# Fitting a minibinder to an aldehyde-activating protein

A glutamate sits on a loop of this aldehyde-activating protein from Pseudomonadota, offering a negative charge beside a largely nonpolar stretch of strands and loops. Our starting design, a helical minibinder of 94 residues, reaches for it with an arginine.

Target sequence: MDVKEGGCLCGAVRYRITGAPAAVVVCHCTHCQRASGSAYSINLLVGASHYVQTGETSCYTDSGDSGLPSYRHFCGKCGSPVRTEAMNLPEMMIVKAGTLDDPAGVMPQMEIYMEHAWGWHSPVATATQFAQAPVI

Starting binder: SKKMSKEEEARLKSILQMLQDAAEKLRDDGGDDEELKKEIRRTLIRILFALMLYTGDPEVAMKVIKAIMRMIKNGDPGEITFDTVMKLLEKYSQ

A model of the two together, with the target as the first chain:
Amino acid sequence: MDVKEGGCLCGAVRYRITGAPAAVVVCHCTHCQRASGSAYSINLLVGASHYVQTGETSCYTDSGDSGLPSYRHFCGKCGSPVRTEAMNLPEMMIVKAGTLDDPAGVMPQMEIYMEHAWGWHSPVATATQFAQAPVI
Amino acid sequence: SKKMSKEEEARLKSILQMLQDAAEKLRDDGGDDEELKKEIRRTLIRILFALMLYTGDPEVAMKVIKAIMRMIKNGDPGEITFDTVMKLLEKYSQ
């Protein structure tokens, strides 16, 4: 059984993911840049039923291109972004790969919102790039 | 090879029907309804991620989505069915 574990910097929030992620996606959108404090976010897209968390996250209610809410969960104690729930994709949990205990083997397959990628960013060799969302 | 659960199948059938209905309405209205275009885009994204979850293969899922987008562009939204999608998944998984 493939199990991945992770959590926030301070350890107050922990999680387990069972099974392989449906996809690994780099997102360059400006909301991800601000929420992560980085040039992009690296996201593991998993079925929501395969994600189990202990510890309570704080939540920022955001919105995406869909107009439906995006709930950005972070540790209220240390600030680590942990996961996002996009309500246009309610069956998915979007886990921030930077919180994994062992990120070895994380291979991005898609890069979205490339139009906002910073000028020094080289495309990820294992990934397909999209200017905006993957449906053009 | 993973089998789709009854819940996954029913959800995918429902989402595909929503897409077919919206695409037919857009075609019948002359392609000029911006809200309908947005609904079609949202629905395509939902289908893409459902296929990614089912297959575990984003490349195959994207090939199926591109085929569906061609059906919409070509004015053939009646082809957007569960059976067609399953045949495409089988074809692109080889």

That salt bridge joins R11, on the binder's first helix, to target E91. The second helix supplies most of the other contacts, and the third adds a few, including some with the target's tail, P134 to I136. Each variant is built from the best design so far, the incumbent, and compared with it. Every structure and binding effect described here is computed, with none measured.

## R11→Y + L44→D + M52→F

This combination is computed to be strongly unfavorable. Originally, binder R11 pairs with target E91, while L44 and M52 rest against target V135 and M110. The variant cannot be placed reliably, so its contacts are unknown. Removing a salt bridge, putting a charge beside a valine and stiffening a flexible side chain could each contribute.

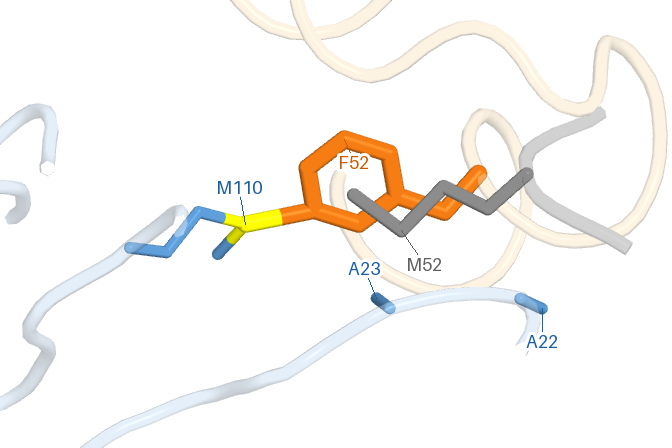
M52→F near target A22, A23 and M110, with the old side chain in gray, the new one in orange and target residues in blue. Only one of the repeated predictions is pictured each time, with dashes for its possible hydrogen bonds; the text counts only contacts that most of the models share.

## R42→Q

The calculation is essentially indifferent to R42→Q. Like the arginine, the glutamine lies against target S66, and it adds a hydrogen bond to the backbone of target D65. Elsewhere, binder L53 loses touch with target M92, which may offset that gain. The starting design stays.

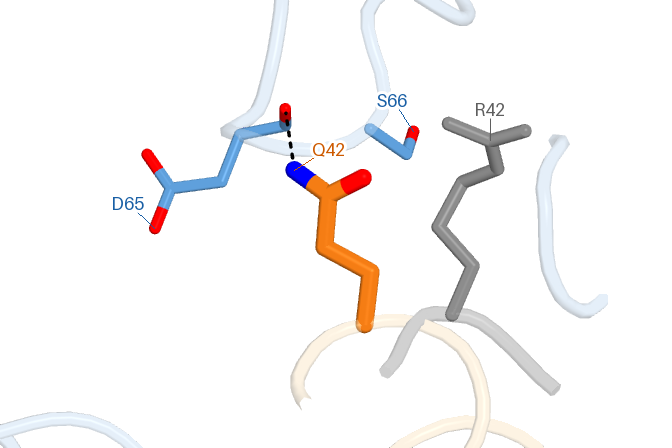
R42→Q beside target D65 and S66.

## R41→K

R41→K is expected to leave affinity about where it is. The arginine on helix 2 only grazes target V135, whereas the lysine settles against target I136. Moving a positive side chain along the tail brings no clear benefit, and the mutation is not kept.

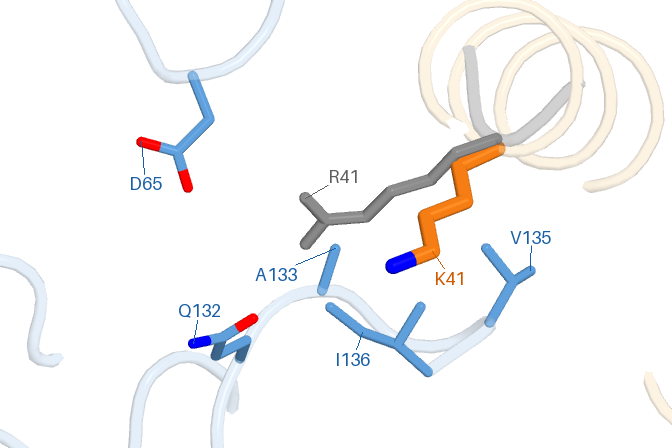
R41→K with target D65, Q132, A133, V135 and I136.

## L44→V

L44→V is predicted to make little difference. The shorter valine barely reaches target V135, where leucine makes solid contact, and binder P58 slips off target Q109. Neither contact appears essential in this design, which remains the incumbent.

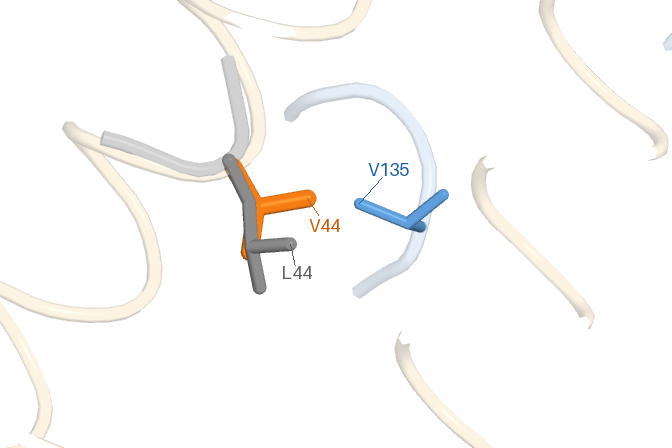
L44→V next to target V135.

## M52→F

On its own, M52→F is predicted to destabilize the complex. Methionine lies against target M110, but with phenylalanine there is no dependable binding geometry to inspect. A rigid ring may fit poorly where a flexible chain can adapt. This mutation could therefore account for part of the first variant's larger loss.

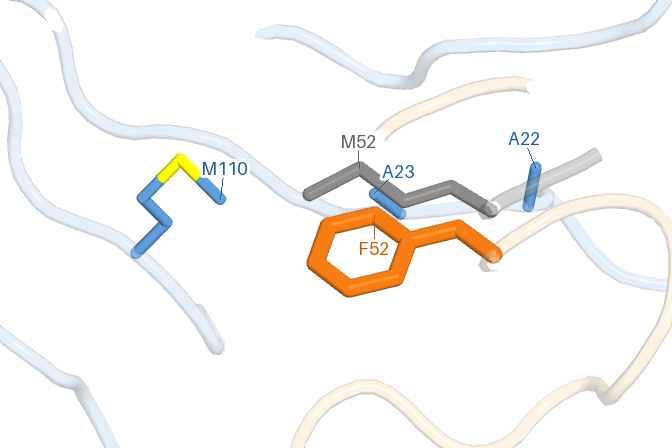
M52→F alone, near target A22, A23 and M110.

## F49→K + I65→L

This pair is expected to reduce affinity sharply. In the incumbent, binder F49 sits against target L45 and L89, and binder I65 just brushes target V135. The variant's placement is too uncertain to read. Putting a charge among leucines seems the likelier problem, although the two mutations are not separated.

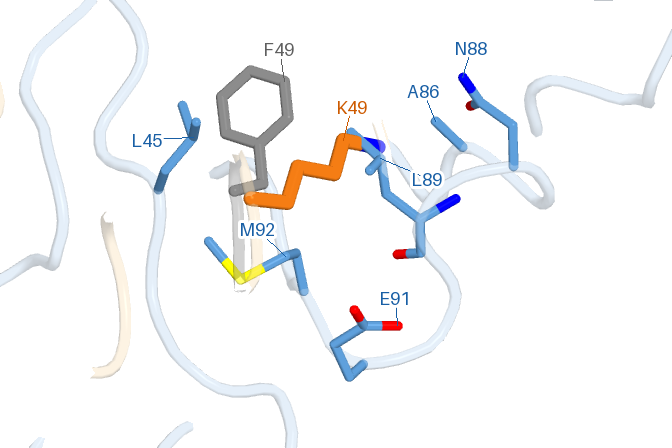
F49→K, with the variant laid onto the earlier design's pose, among target L45, A86, N88, L89, E91 and M92.

## M52→W + M62→W

The double tryptophan variant is heavily disfavored by the calculation. The methionine at 52 contacts target M110, and the one at 62, on helix 3, contacts target F130 and P134. With both replaced, no trustworthy complex emerges. Crowding is plausible and would fit the result for M52→F, but the share due to position 62 is unknown.

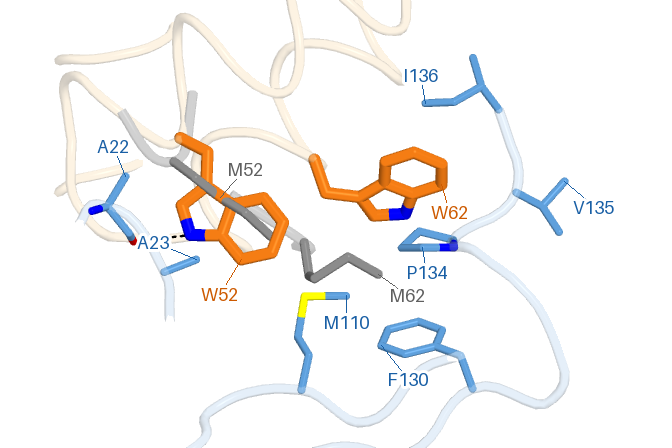
M52→W + M62→W with target A22, A23, M110, F130 and the tail from P134 to I136.

## G56→D + D57→T

These loop mutations are computed to be roughly neutral. Both original residues skim target A22; afterward, D56 skims target Q109 and T57 has no lasting partner. The binder shifts, bringing its R46 against target L89 and P90 while losing contacts that include the R11 salt bridge. The exchanges seem to balance, and the starting design stays.

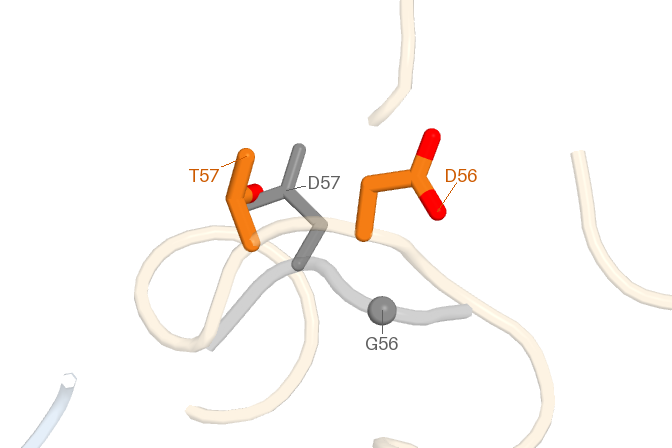
G56→D + D57→T, with the old binder laid onto the new pose and no target residue close enough to draw.

## I45→T

I45→T is expected to enhance affinity. The isoleucine on helix 2 contacts target A133 and V135, while the smaller, more polar threonine keeps only A133. The binder moves, and its R41 now lies against target Q132 and V135, hydrogen bonding to Q132. Binder F49 and P58 give up some contacts.

A smaller side chain may let the helix seat more comfortably against the tail. This variant becomes the incumbent.

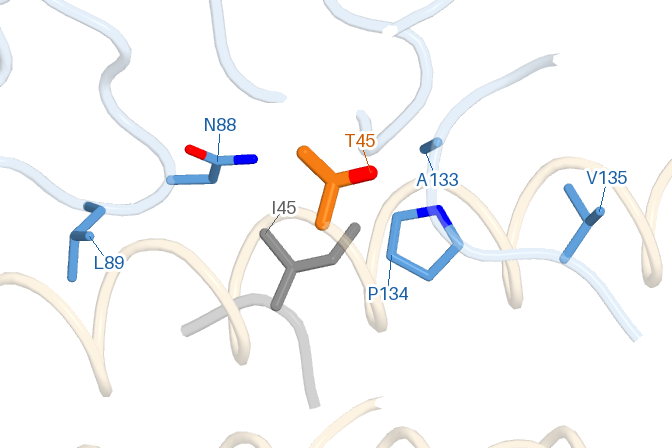
I45→T among target N88, L89, A133, P134 and V135.

## R11→S + E39→P

Together, these mutations are predicted to have little effect. Binder R11 touches target P90 and forms its salt bridge with E91, which serine scarcely reaches. Position 39 has no steady target contact as either residue. The salt bridge thus looks dispensable here, but the pair offers no advantage and is set aside.

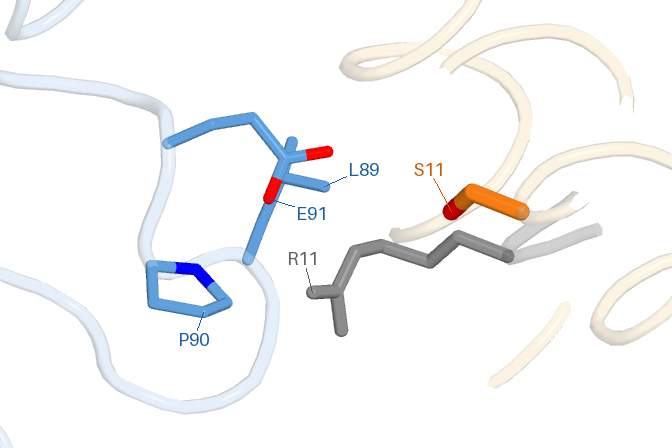
R11→S beside target L89, P90 and E91.

## K66→R + M69→E

The calculation favors this pair on helix 3. Binder K66 rests on target F130, whereas arginine lightly touches F130, P134 and V135. Binder M69 contacts target P134 and V135; glutamate instead lies against I136 and hydrogen bonds to its backbone.

I136 ends the target chain, and its backbone may be accessible enough to suit a polar partner. Binder L53 also gains contact with target V46, while R41 loses its bond to target Q132. Neither mutation can take sole credit, and both are carried forward.

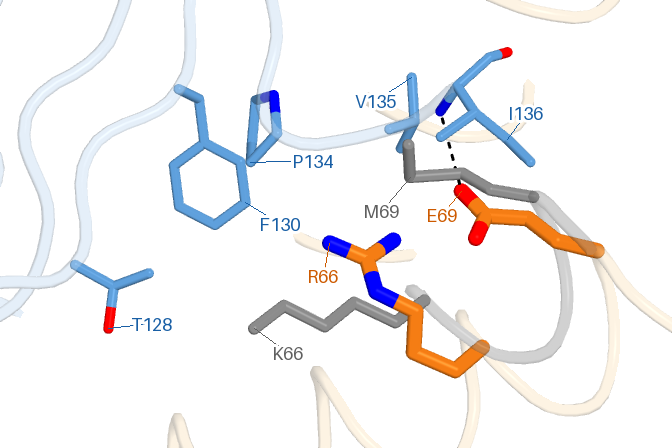
M69→E + K66→R near target T128, F130, P134, V135 and I136.

## R11→T + F49→M

R11→T + F49→M is expected to hurt binding. Threonine replaces the salt bridge to target E91 with a hydrogen bond, and binder Y54 loses its own bond to E91. At position 49, phenylalanine touches target L45 and M92, but methionine retains only M92. Since serine was tolerated at 11, losing the ring is the more likely cause. The incumbent holds.

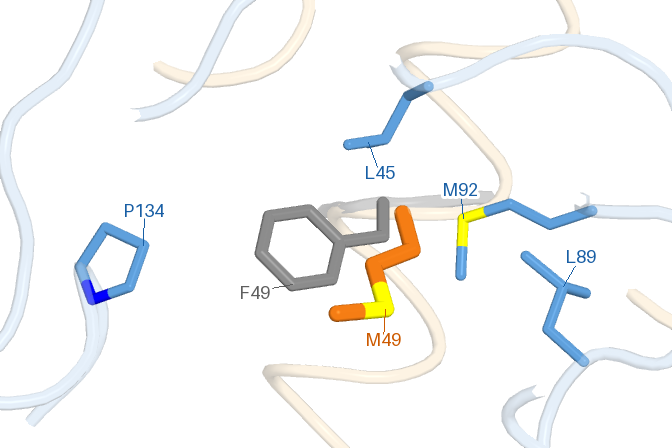
F49→M with target L45, L89, M92 and P134.

## R11→K + L53→R

This variant is computed to be unfavorable. Lysine at 11 makes no steady contact, giving up target P90 and E91. Binder L53 lies against target V46, E91 and M92, while its arginine replacement contacts A22 and M92. Nearby, binder R42 moves from target D65 to S66. Arginine may be too long or wrongly charged for position 53, but the contacts do not settle the cause, and neither mutation is kept.

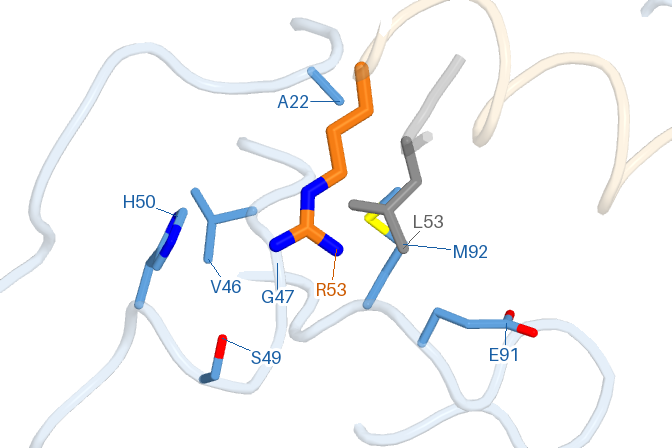
L53→R amid target A22, V46, G47, S49, H50, E91 and M92.

## R41→K + R42→I + L53→E

These three mutations on helix 2 are predicted to stabilize the complex. Lysine at 41 keeps target I136 and releases V135. Isoleucine at 42 trades a backbone hydrogen bond with target D65 for contact with S66 and N88. Glutamate at 53 leaves target V46 and E91, touching A22 and M92 just as arginine did.

Meanwhile, binder R46 settles against target L89 and P90 and takes over the E91 salt bridge from R11. This rearrangement may underlie the gain. R41→K was neutral in the starting design, and the other two are not tested singly. All three enter the incumbent.

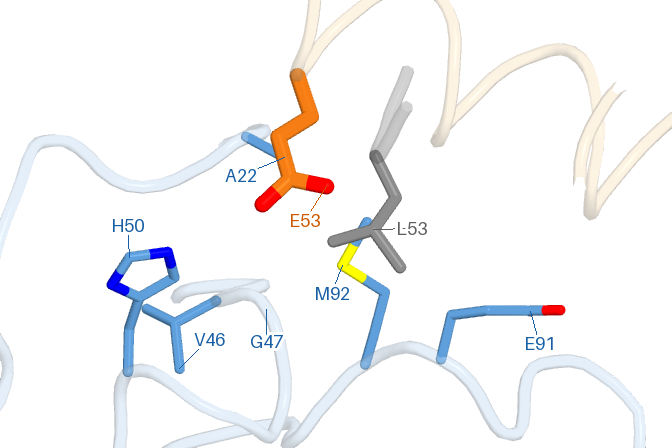
L53→E amid target A22, V46, G47, H50, E91 and M92.

## T45→E + M52→V

A large drop in affinity is expected from T45→E + M52→V. Binder T45 only grazes target L89 and V135, while glutamate contacts V135 and hydrogen bonds to N88. Valine at 52 barely reaches target A22 and A23, losing methionine's firm contact with A23 and M110. Binder R46 and F49 also lose target L89 and V25, respectively.

The new hydrogen bond apparently cannot make up for looser nonpolar packing, and a charge at 45 may carry its own cost. The incumbent is unchanged.

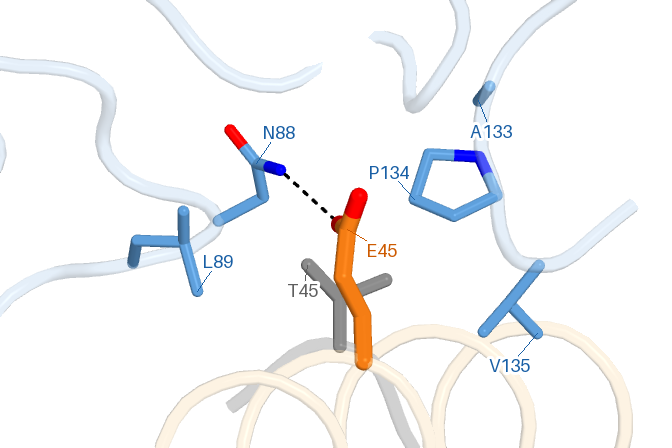
T45→E among target N88, L89, A133, P134 and V135.

## K87→G

The calculation sees little difference with K87→G. This position on helix 4 has no steady target contact before or after. Binder I42 picks up target L68, but without a clear benefit, so the lysine stays.

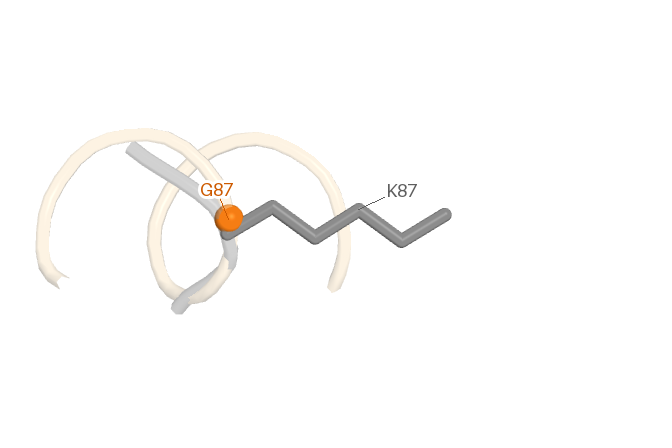
K87→G, with no target residue near enough to show.

## D32→V

D32→V is expected neither to help nor to hurt. Neither side chain at this binder loop position engages the target, which probably explains why removing the charge matters so little. The aspartate is retained.

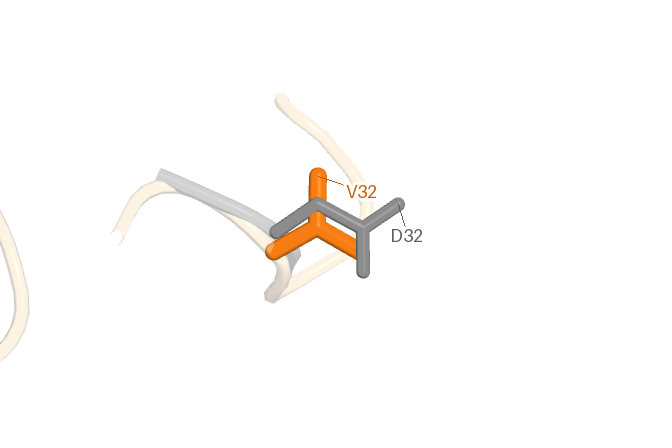
D32→V, too far from the target for any of its residues to be drawn.

## L16→G + P58→F

This pair is computed to be favorable. Position 16, on helix 1, makes no steady target contact in either form. On helix 3, proline at 58 touches target Q109, whereas phenylalanine reaches M110, T128 and F130. Binder M62 gives up its contact with M110.

An aromatic ring suits a patch bounded by methionine and phenylalanine, making P58→F the likelier contributor, though an indirect effect of the glycine cannot be excluded. Both mutations are kept.

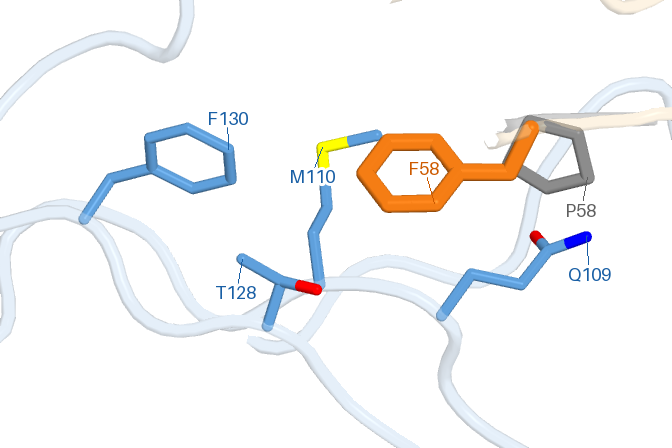
P58→F beside target Q109, M110, T128 and F130.

## What this target wants from a binder

The best design carries L16→G + R41→K + R42→I + I45→T + L53→E + P58→F + K66→R + M69→E. It is computed to be far more favorable than the start, and its interface is modelled with confidence.

Final binder: SKKMSKEEEARLKSIGQMLQDAAEKLRDDGGDDEELKKEIKITLTRILFALMEYTGDFEVAMKVIRAIERMIKNGDPGEITFDTVMKLLEKYSQ

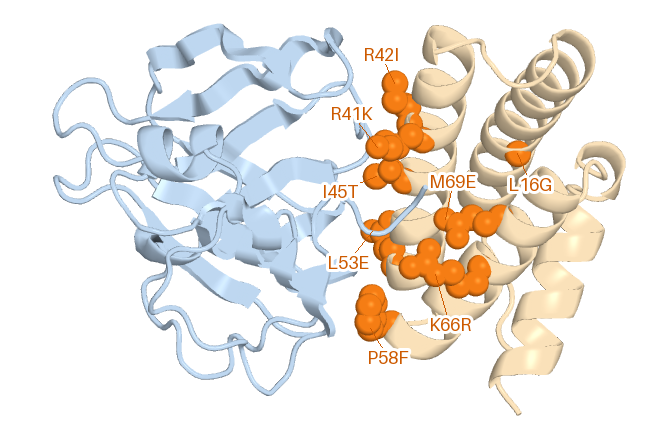
The whole final complex, with the target in pale blue, the binder in pale orange and side chains that differ from the start as orange spheres.

The predictions favor a nonpolar center. Binder F49 spreads an aromatic ring across target A23, V25, L45, L89 and M110, with flexible M52 beside it on A23 and M110. Binder F58 and M62 extend this surface to target F130, while L44 and L48 cover the tail.

Around that center, the favored design mixes chemistries. Binder R46 pairs with target E91, I42 meets target S66 and N88, and E53 lies against target A22 and M92. At the tail, binder R66 and E69 hydrogen bond to the backbone of target P134 and I136. Most of these residues arrived in combinations, so their individual value is uncertain. Only threonine at 45 shows a predicted gain on its own.

The calculations argue against replacing F49 or M52: every variant that does so is disfavored, although only M52→F is tested alone. Glutamate at 45 and arginine at 53 also appear only in disfavored combinations. The predictions favor keeping the nonpolar center intact, with a modest side chain at 45 and polar partners for the target's glutamate and tail backbone.